Minibinder design against 4-carboxymuconolactone decarboxylase

A helical glycine, flanked by leucine, proline and isoleucine side chains, marks a largely nonpolar patch on 4-carboxymuconolactone decarboxylase from Actinomycetes. The site extends from there across charged helical surfaces to the N-terminal tail. Every structure and binding effect described here is computed, and none is measured.

The target sequence is: MSDRPQDPRHRRGLELMNEIDPADGQRKLDDFAGIAPDLGRFLIEFVFADIYSRSVLSLRERQFVRLSALAAMGIGDAPMRANINSALNVGLAASDIAETFIQCLPYAGFPRVINAMEQLKAIVEERSGQG

The starting binder, 92 residues long, is: MSEESLRRIREALEALAEAAKKGEPIKFTPEIRYGALFLKHKGIRFVAFISADDPNLFALFVYDEKGNSIASYKGLTIDEAVERIDKIAAEQ

Backbone model:
Amino acid sequence: MSDRPQDPRHRRGLELMNEIDPADGQRKLDDFAGIAPDLGRFLIEFVFADIYSRSVLSLRERQFVRLSALAAMGIGDAPMRANINSALNVGLAASDIAETFIQCLPYAGFPRVINAMEQLKAIVEERSGQG
Amino acid sequence: MSEESLRRIREALEALAEAAKKGEPIKFTPEIRYGALFLKHKGIRFVAFISADDPNLFALFVYDEKGNSIASYKGLTIDEAVERIDKIAAEQ
Repeated sequence: MSDRPQDPRHRRGLELMNEIDPADGQRKLDDFAGIAPDLGRFLIEFVFADIYSRSVLSLRERQFVRLSALAAMGIGDAPMRANINSALNVGLAASDIAETFIQCLPYAGFPRVINAMEQLKAIVEERSGQG
Repeated sequence: MSEESLRRIREALEALAEAAKKGEPIKFTPEIRYGALFLKHKGIRFVAFISADDPNLFALFVYDEKGNSIASYKGLTIDEAVERIDKIAAEQ
């Protein structure tokens, strides 16, 4: 298959994915490897190497955008938790994430914001109670 | 980890480094996908690949069984990467 691991763009995508999205990214790569490996490559190269490497927004700012979009879409609980973990790993405080979800209220409404907020609570409790 | 497991890990990292130096793609195996070594040991996942910043050095990312980041390293030689994997594996 036309996989190019020696390509600096590809390697940069791997680094960014593992820094930003370790749980979700790894799971997707594992799932796609035998069925749709190009989808995994698009994730590495397009999503991470091409988009997350752009300089206009910082990684921190990009987390605000991603979390807002996912909350507004009403993404499922497990993917929402994976993305919250990713944001915490890149240095967002739990209060930053909570404010992001509050900002979504005028556009996404209470049910989707409450669900997202519940996932944040669960992650915060897991991290503080379990170390 | 056993010496046999560490030898196989080193060989995989050497294969990744050689492919990168030759500018050649590397085929998917159960352990090597997307140009990275994926290793699972007692629920701990290790991902190692040639660093984007220096083609002679490795990045290593380590996750627990829930997928939370345990550790990350950049700029590792093969020897250092193997040592880190072994040490973390022994702590679990």

Initially, binder Tyr34 lies over that glycine, target Gly40, while binder Arg33 and Arg45 pair with target Asp30. The binder's strands cover the target from Arg11 to Gln26. Each round makes swaps in the template, the best binder so far, and is judged against it.

The first round, R33L with K66S, is expected to hurt. Both are loop positions. Leucine cannot replace the salt bridge from binder Arg33 to target Asp30 and only grazes that residue. Position 66 has no stable contact either way, so the lost charge pair is the likelier cause.

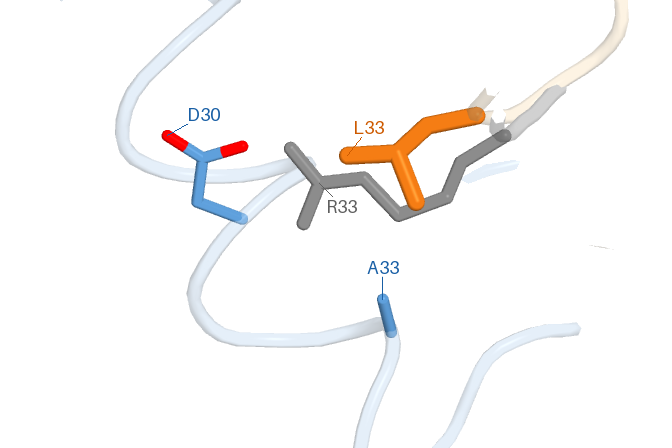
R33L beside target Asp30 and Ala33, with the old side chain gray, the new one orange and target residues blue. These views use one predicted model apiece and draw its polar contacts as dashes; the text follows the consensus of the predictions, so the two can differ.

With E24M and F61M, the modelled interface deteriorates. The binder's loop residue Glu24 only brushes target Gln6, but Phe61, on the third strand, rests against target Asn18 and Glu19. The variant cannot be placed reliably, though a flexible methionine may be a poor substitute for that flat ring.

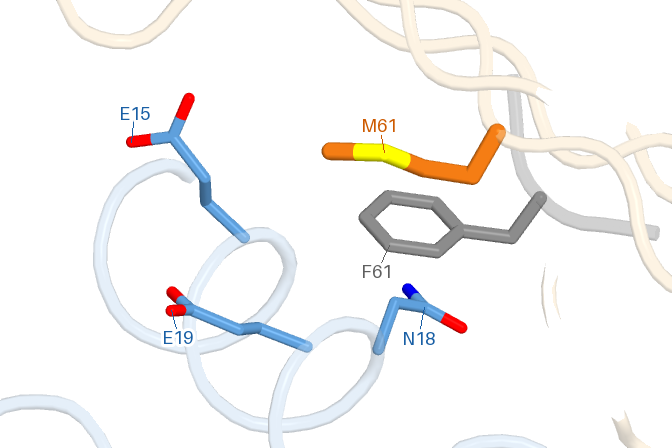
F61M with target Glu15, Asn18 and Glu19.

Pairing I50P with A52D is expected to hurt badly, and the binder's position becomes uncertain. In the template, second-strand Ile50 touches target Arg11, and loop residue Ala52 fits against target Arg11 and Arg12 while its backbone bonds to target Glu15. Aspartate could repel that glutamate and proline could disturb the strand, but this round cannot separate them.

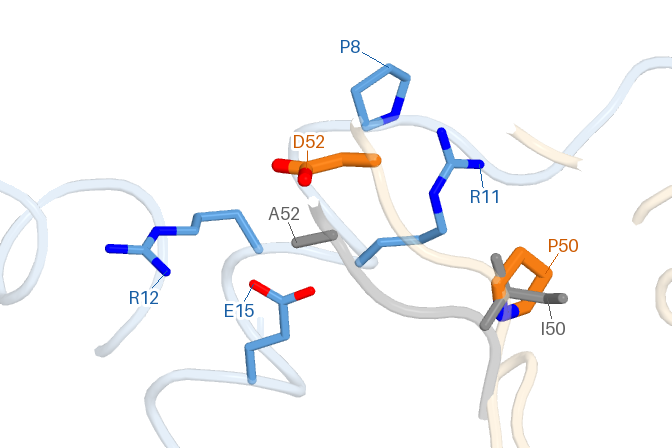
A52D and I50P near target Pro8, Arg11, Arg12 and Glu15.

The modelled interface deteriorates under F28R, Y34F and F49L. The new loop arginine forms a salt bridge with target Asp3 but gives up the phenylalanine's contact with target Ala33. Binder Phe34 stays in the nonpolar patch, without the hydroxyl that bonded to the backbone of target Pro37. On the second strand, Leu49 still meets target Leu14 and Glu15. The new charge pair apparently fails to offset the rest.

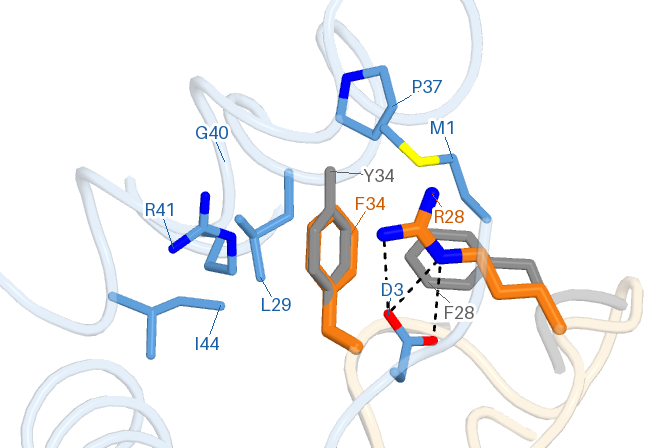
Y34F and F28R among target Met1, Asp3, Leu29, Pro37, Gly40, Arg41 and Ile44.

Next come I26P and R33Y, which are expected to hurt. The binder's loop position 26 shifts its contact from target Pro5 to Gln6. Binder Tyr33 hydrogen-bonds to target Asp30 and leans on target Ala33, but a neutral hydroxyl is plausibly a weaker partner for the carboxylate than arginine.

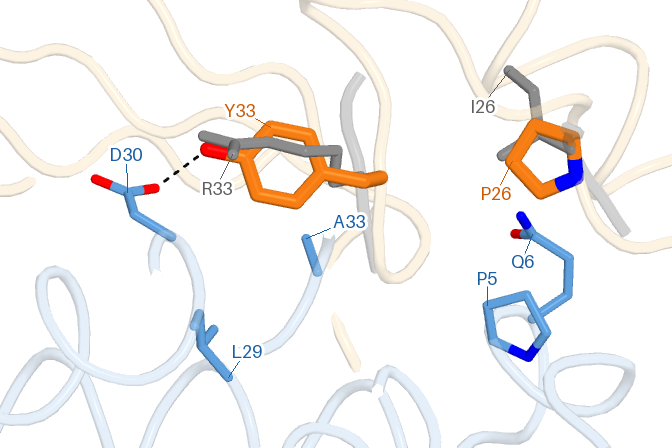
R33Y and I26P with target Pro5, Gln6, Leu29, Asp30 and Ala33.

A sharp deterioration of the modelled interface follows E24G, R33F and R45K. No dependable arrangement emerges, so the new contacts are unknown. Both binder arginines that paired with target Asp30, one in a loop and one on the second strand, are replaced at once. Lysine keeps the charge but lacks arginine's broad hydrogen-bonding head, which may contribute.

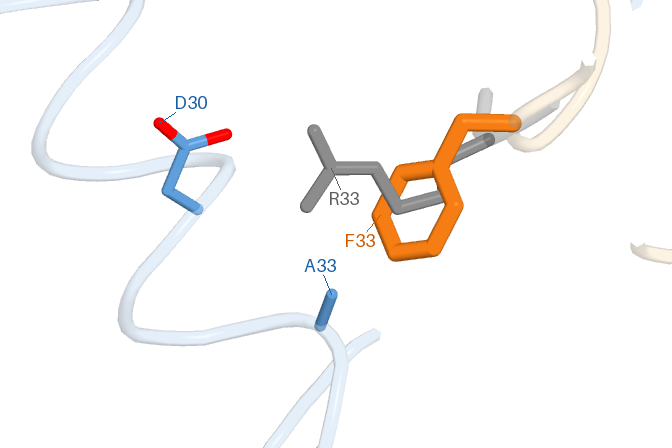
R33F, laid onto the template's pose, beside target Asp30 and Ala33.

E24N and F38Y leave the modelled interface about as good as before, and the template stays. Binder Asn24 has no lasting contact. On the first strand, Phe38 only skims target Gln26 and Leu29; tyrosine settles more fully against Gln26, with no evident net benefit.

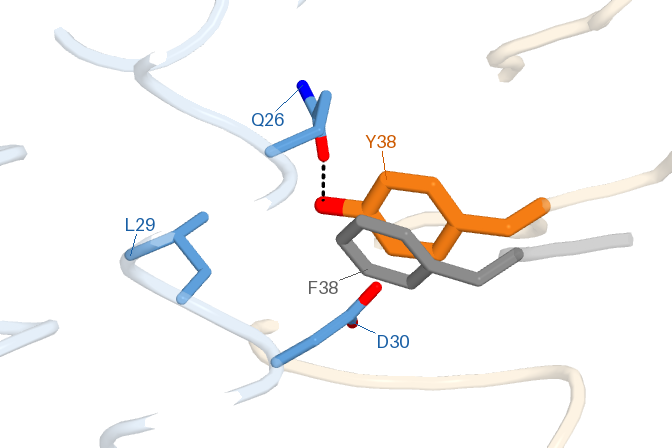
F38Y near target Gln26, Leu29 and Asp30.

Together, F28G, R45K and F49R are expected to hurt severely, leaving no trustworthy placement. Glycine removes the binder ring that lay against target Asp3 and Ala33, lysine alters a partner of target Asp30, and arginine puts a charge where a ring covered target Leu14. Any of these could be responsible.

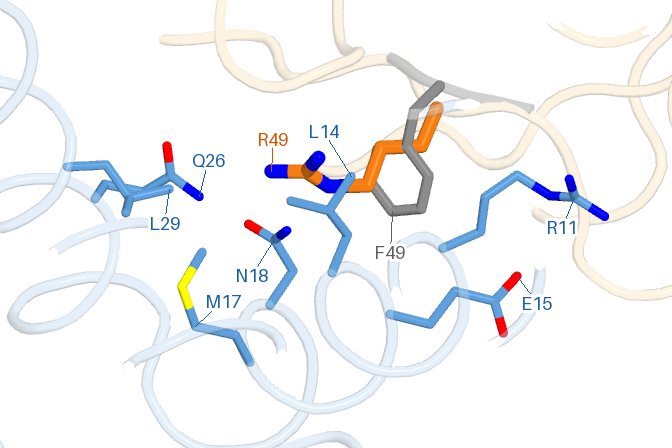
F49R, laid onto the template's pose, with target Arg11, Leu14, Glu15, Met17, Asn18, Gln26 and Leu29.

When Y34F is combined with F38L, the modelled interface deteriorates. Binder Leu38 stays marginal, much like the ring it replaces, and binder Tyr63 loses touch with target Gln26. Binder Phe34 still covers target Leu29, Pro37, Gly40 and Ile44 but again lacks the bond to the Pro37 backbone. The repetition suggests the hydroxyl matters, although neither round tests it alone.

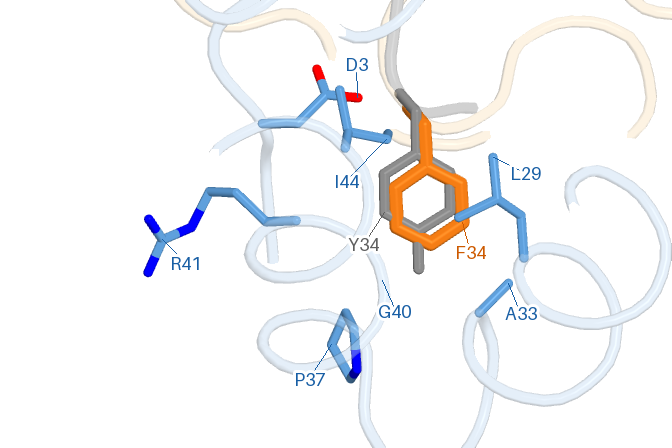
Y34F among target Asp3, Leu29, Ala33, Pro37, Gly40, Arg41 and Ile44.

With R8I and Y63T, the modelled interface improves, and both swaps enter the template. Binder position 8, in the first helix, has no regular contact before or after. On the third strand, Tyr63 hydrogen-bonded to target Asn18 and touched Pro22 and Gln26, whereas threonine keeps only Pro22. Binder Asp53 gains a salt bridge to target Arg12. The contacts do not clearly explain the gain, though threonine suits a strand and may let the surfaces settle differently.

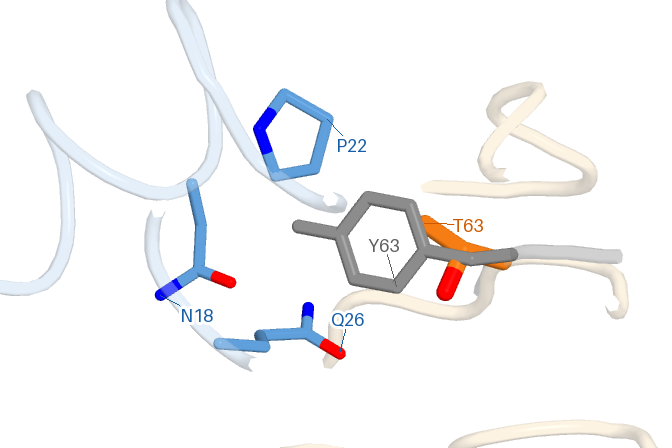
Y63T with target Asn18, Pro22 and Gln26.

The combination of I50P, S69H and S72K is expected to help and is carried forward. Neither binder serine had a steady partner. Now His69, in a loop, bonds to the backbone of target Asn18 and lies against Glu19 and Pro22, while Lys72, on the fourth strand, forms a salt bridge with target Glu19. Binder Pro50 makes a backbone bond to target Arg11. These additions seem to outweigh losing the links from binder Ser51 to target Glu15 and binder Asp53 to target Arg12. Proline is tolerated here, which shifts suspicion for the earlier setback toward A52D.

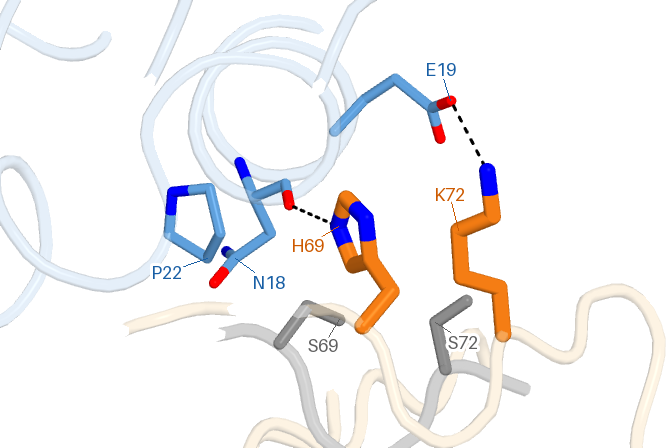
S69H and S72K with target Asn18, Glu19 and Pro22.

E24S and S51H, both in loops, are expected to hurt. Binder Ser24 has no consistent contact, and His51 keeps the serine's backbone bond to target Arg11. However, binder Ala52 loses its bond to target Glu15, and binder Phe28 leaves target Ala33. The bulkier histidine may unsettle its loop.

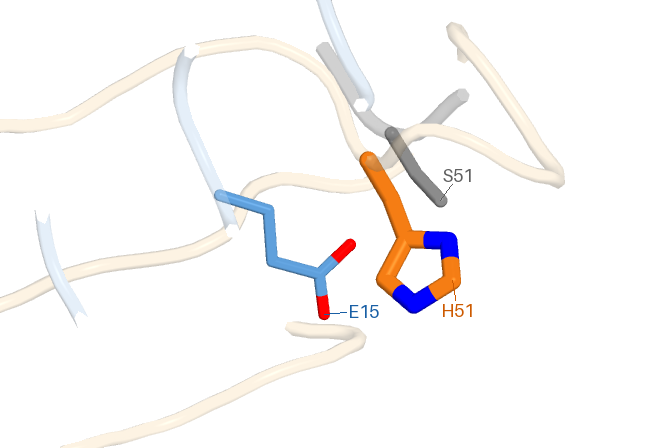
S51H beside target Glu15.

The modelled interface improves with F38S and P55D, and this variant becomes the template. Binder Ser38 hydrogen-bonds to target Gln26, where the ring had only rested against it. Binder Arg33 now bonds to that glutamine too, perhaps using the freed space. Loop position 55 hardly reaches target Arg11 as either proline or aspartate, so the polar network around target Gln26 is the more visible explanation.

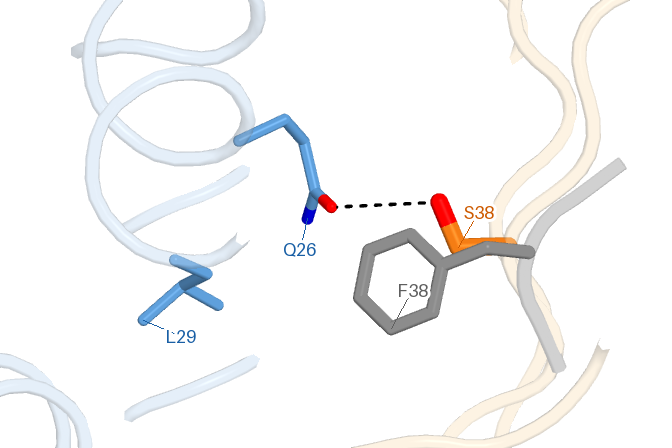
F38S near target Gln26 and Leu29.

A20R, Y34M and F49T are expected to hurt greatly, and the complex no longer takes a well-defined form. The binder loses both the ring over target Gly40 and the ring over target Leu14. The new arginine, in the binder's first helix, could also bring a like charge near target Arg11. Their shares of the damage are unknown.

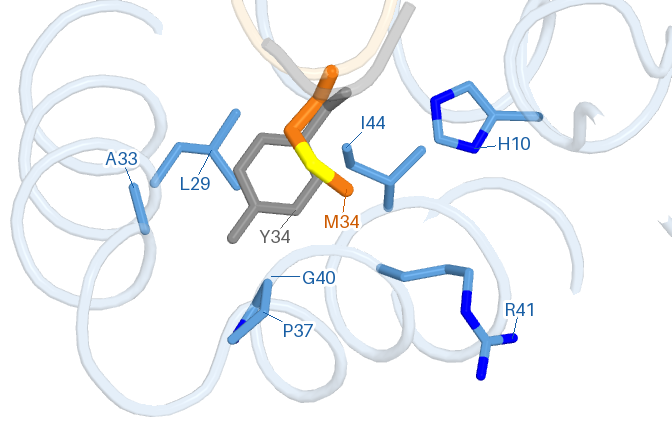
Y34M with target His10, Leu29, Ala33, Pro37, Gly40, Arg41 and Ile44.

After the strand swaps F49V and V62A, the modelled interface deteriorates. Binder Val49 still touches target Leu14 and Glu15, and adds Arg11, but offers less surface than phenylalanine. Binder Arg33 loses its bond to target Gln26. Position 62 has no persistent target contact, so any cost there may lie in the binder's own packing.

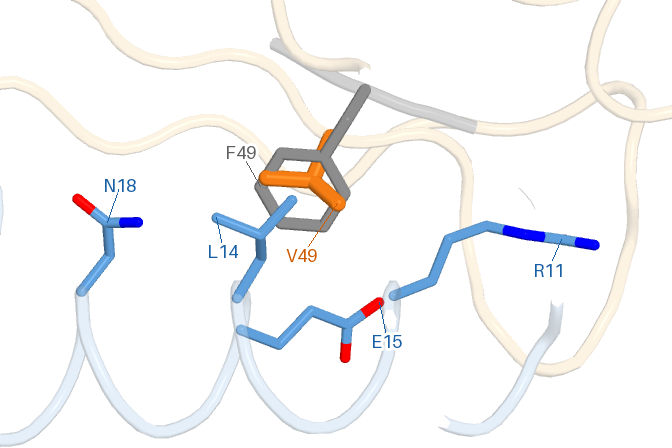
F49V with target Arg11, Leu14, Glu15 and Asn18.

The loop swaps Y34Q and N68S are expected to hurt. Binder Gln34 preserves the hydrogen bond to the backbone of target Pro37 but no longer lies snugly over Pro37 and Gly40. Binder Ser68 gains a bond to target Arg127, which the asparagine scarcely reached. Alongside the phenylalanine variants, this suggests position 34 needs both a ring and a polar tip.

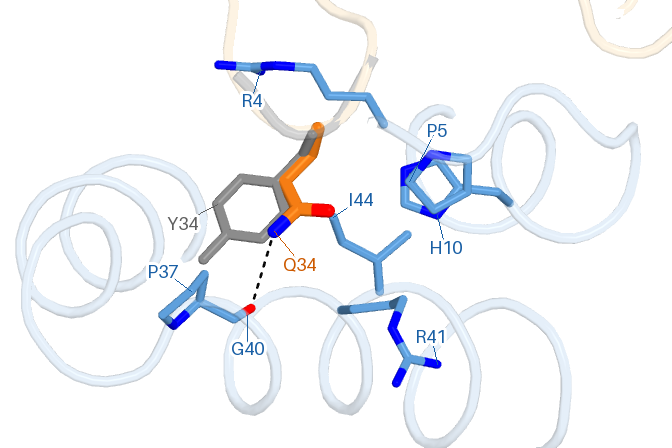
Y34Q among target Arg4, Pro5, His10, Pro37, Gly40, Arg41 and Ile44.

The best design overall carries R8I, F38S, I50P, P55D, Y63T, S69H and S72K. Its interface is modelled with confidence and is predicted to be far better than the starting one.

Its sequence is: MSEESLRIIREALEALAEAAKKGEPIKFTPEIRYGALSLKHKGIRFVAFPSADDDNLFALFVTDEKGNHIAKYKGLTIDEAVERIDKIAAEQ

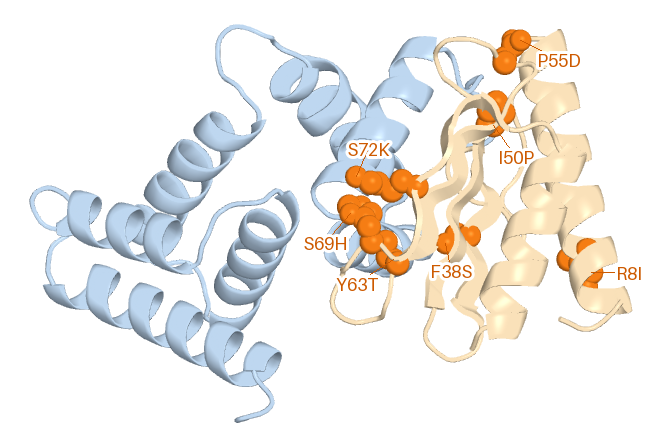
The whole final complex, with the target pale blue, the binder pale orange and side chains that differ from the start as orange spheres.

The predictions favor a binder with tyrosine at position 34, covering the target patch around Gly40 and bonding to the Pro37 backbone. They favor phenylalanine at 49 over target Leu14 and Glu15, and arginines at 33 and 45 facing target Asp30. The phenylalanines at binder positions 28 and 61 also appear worth keeping. Small polar residues suit binder positions 38 and 63, opposite target Gln26 and Pro22, while histidine at 69 and lysine at 72 engage target Asn18 and Glu19.

The same predictions argue against replacing the rings at binder positions 34 and 49, removing the charge at 33, or adding bulk or acid at 51 and 52 beside target Glu15. Because every round combines swaps, these preferences are inferences, firmest where several substitutions at one position point the same way.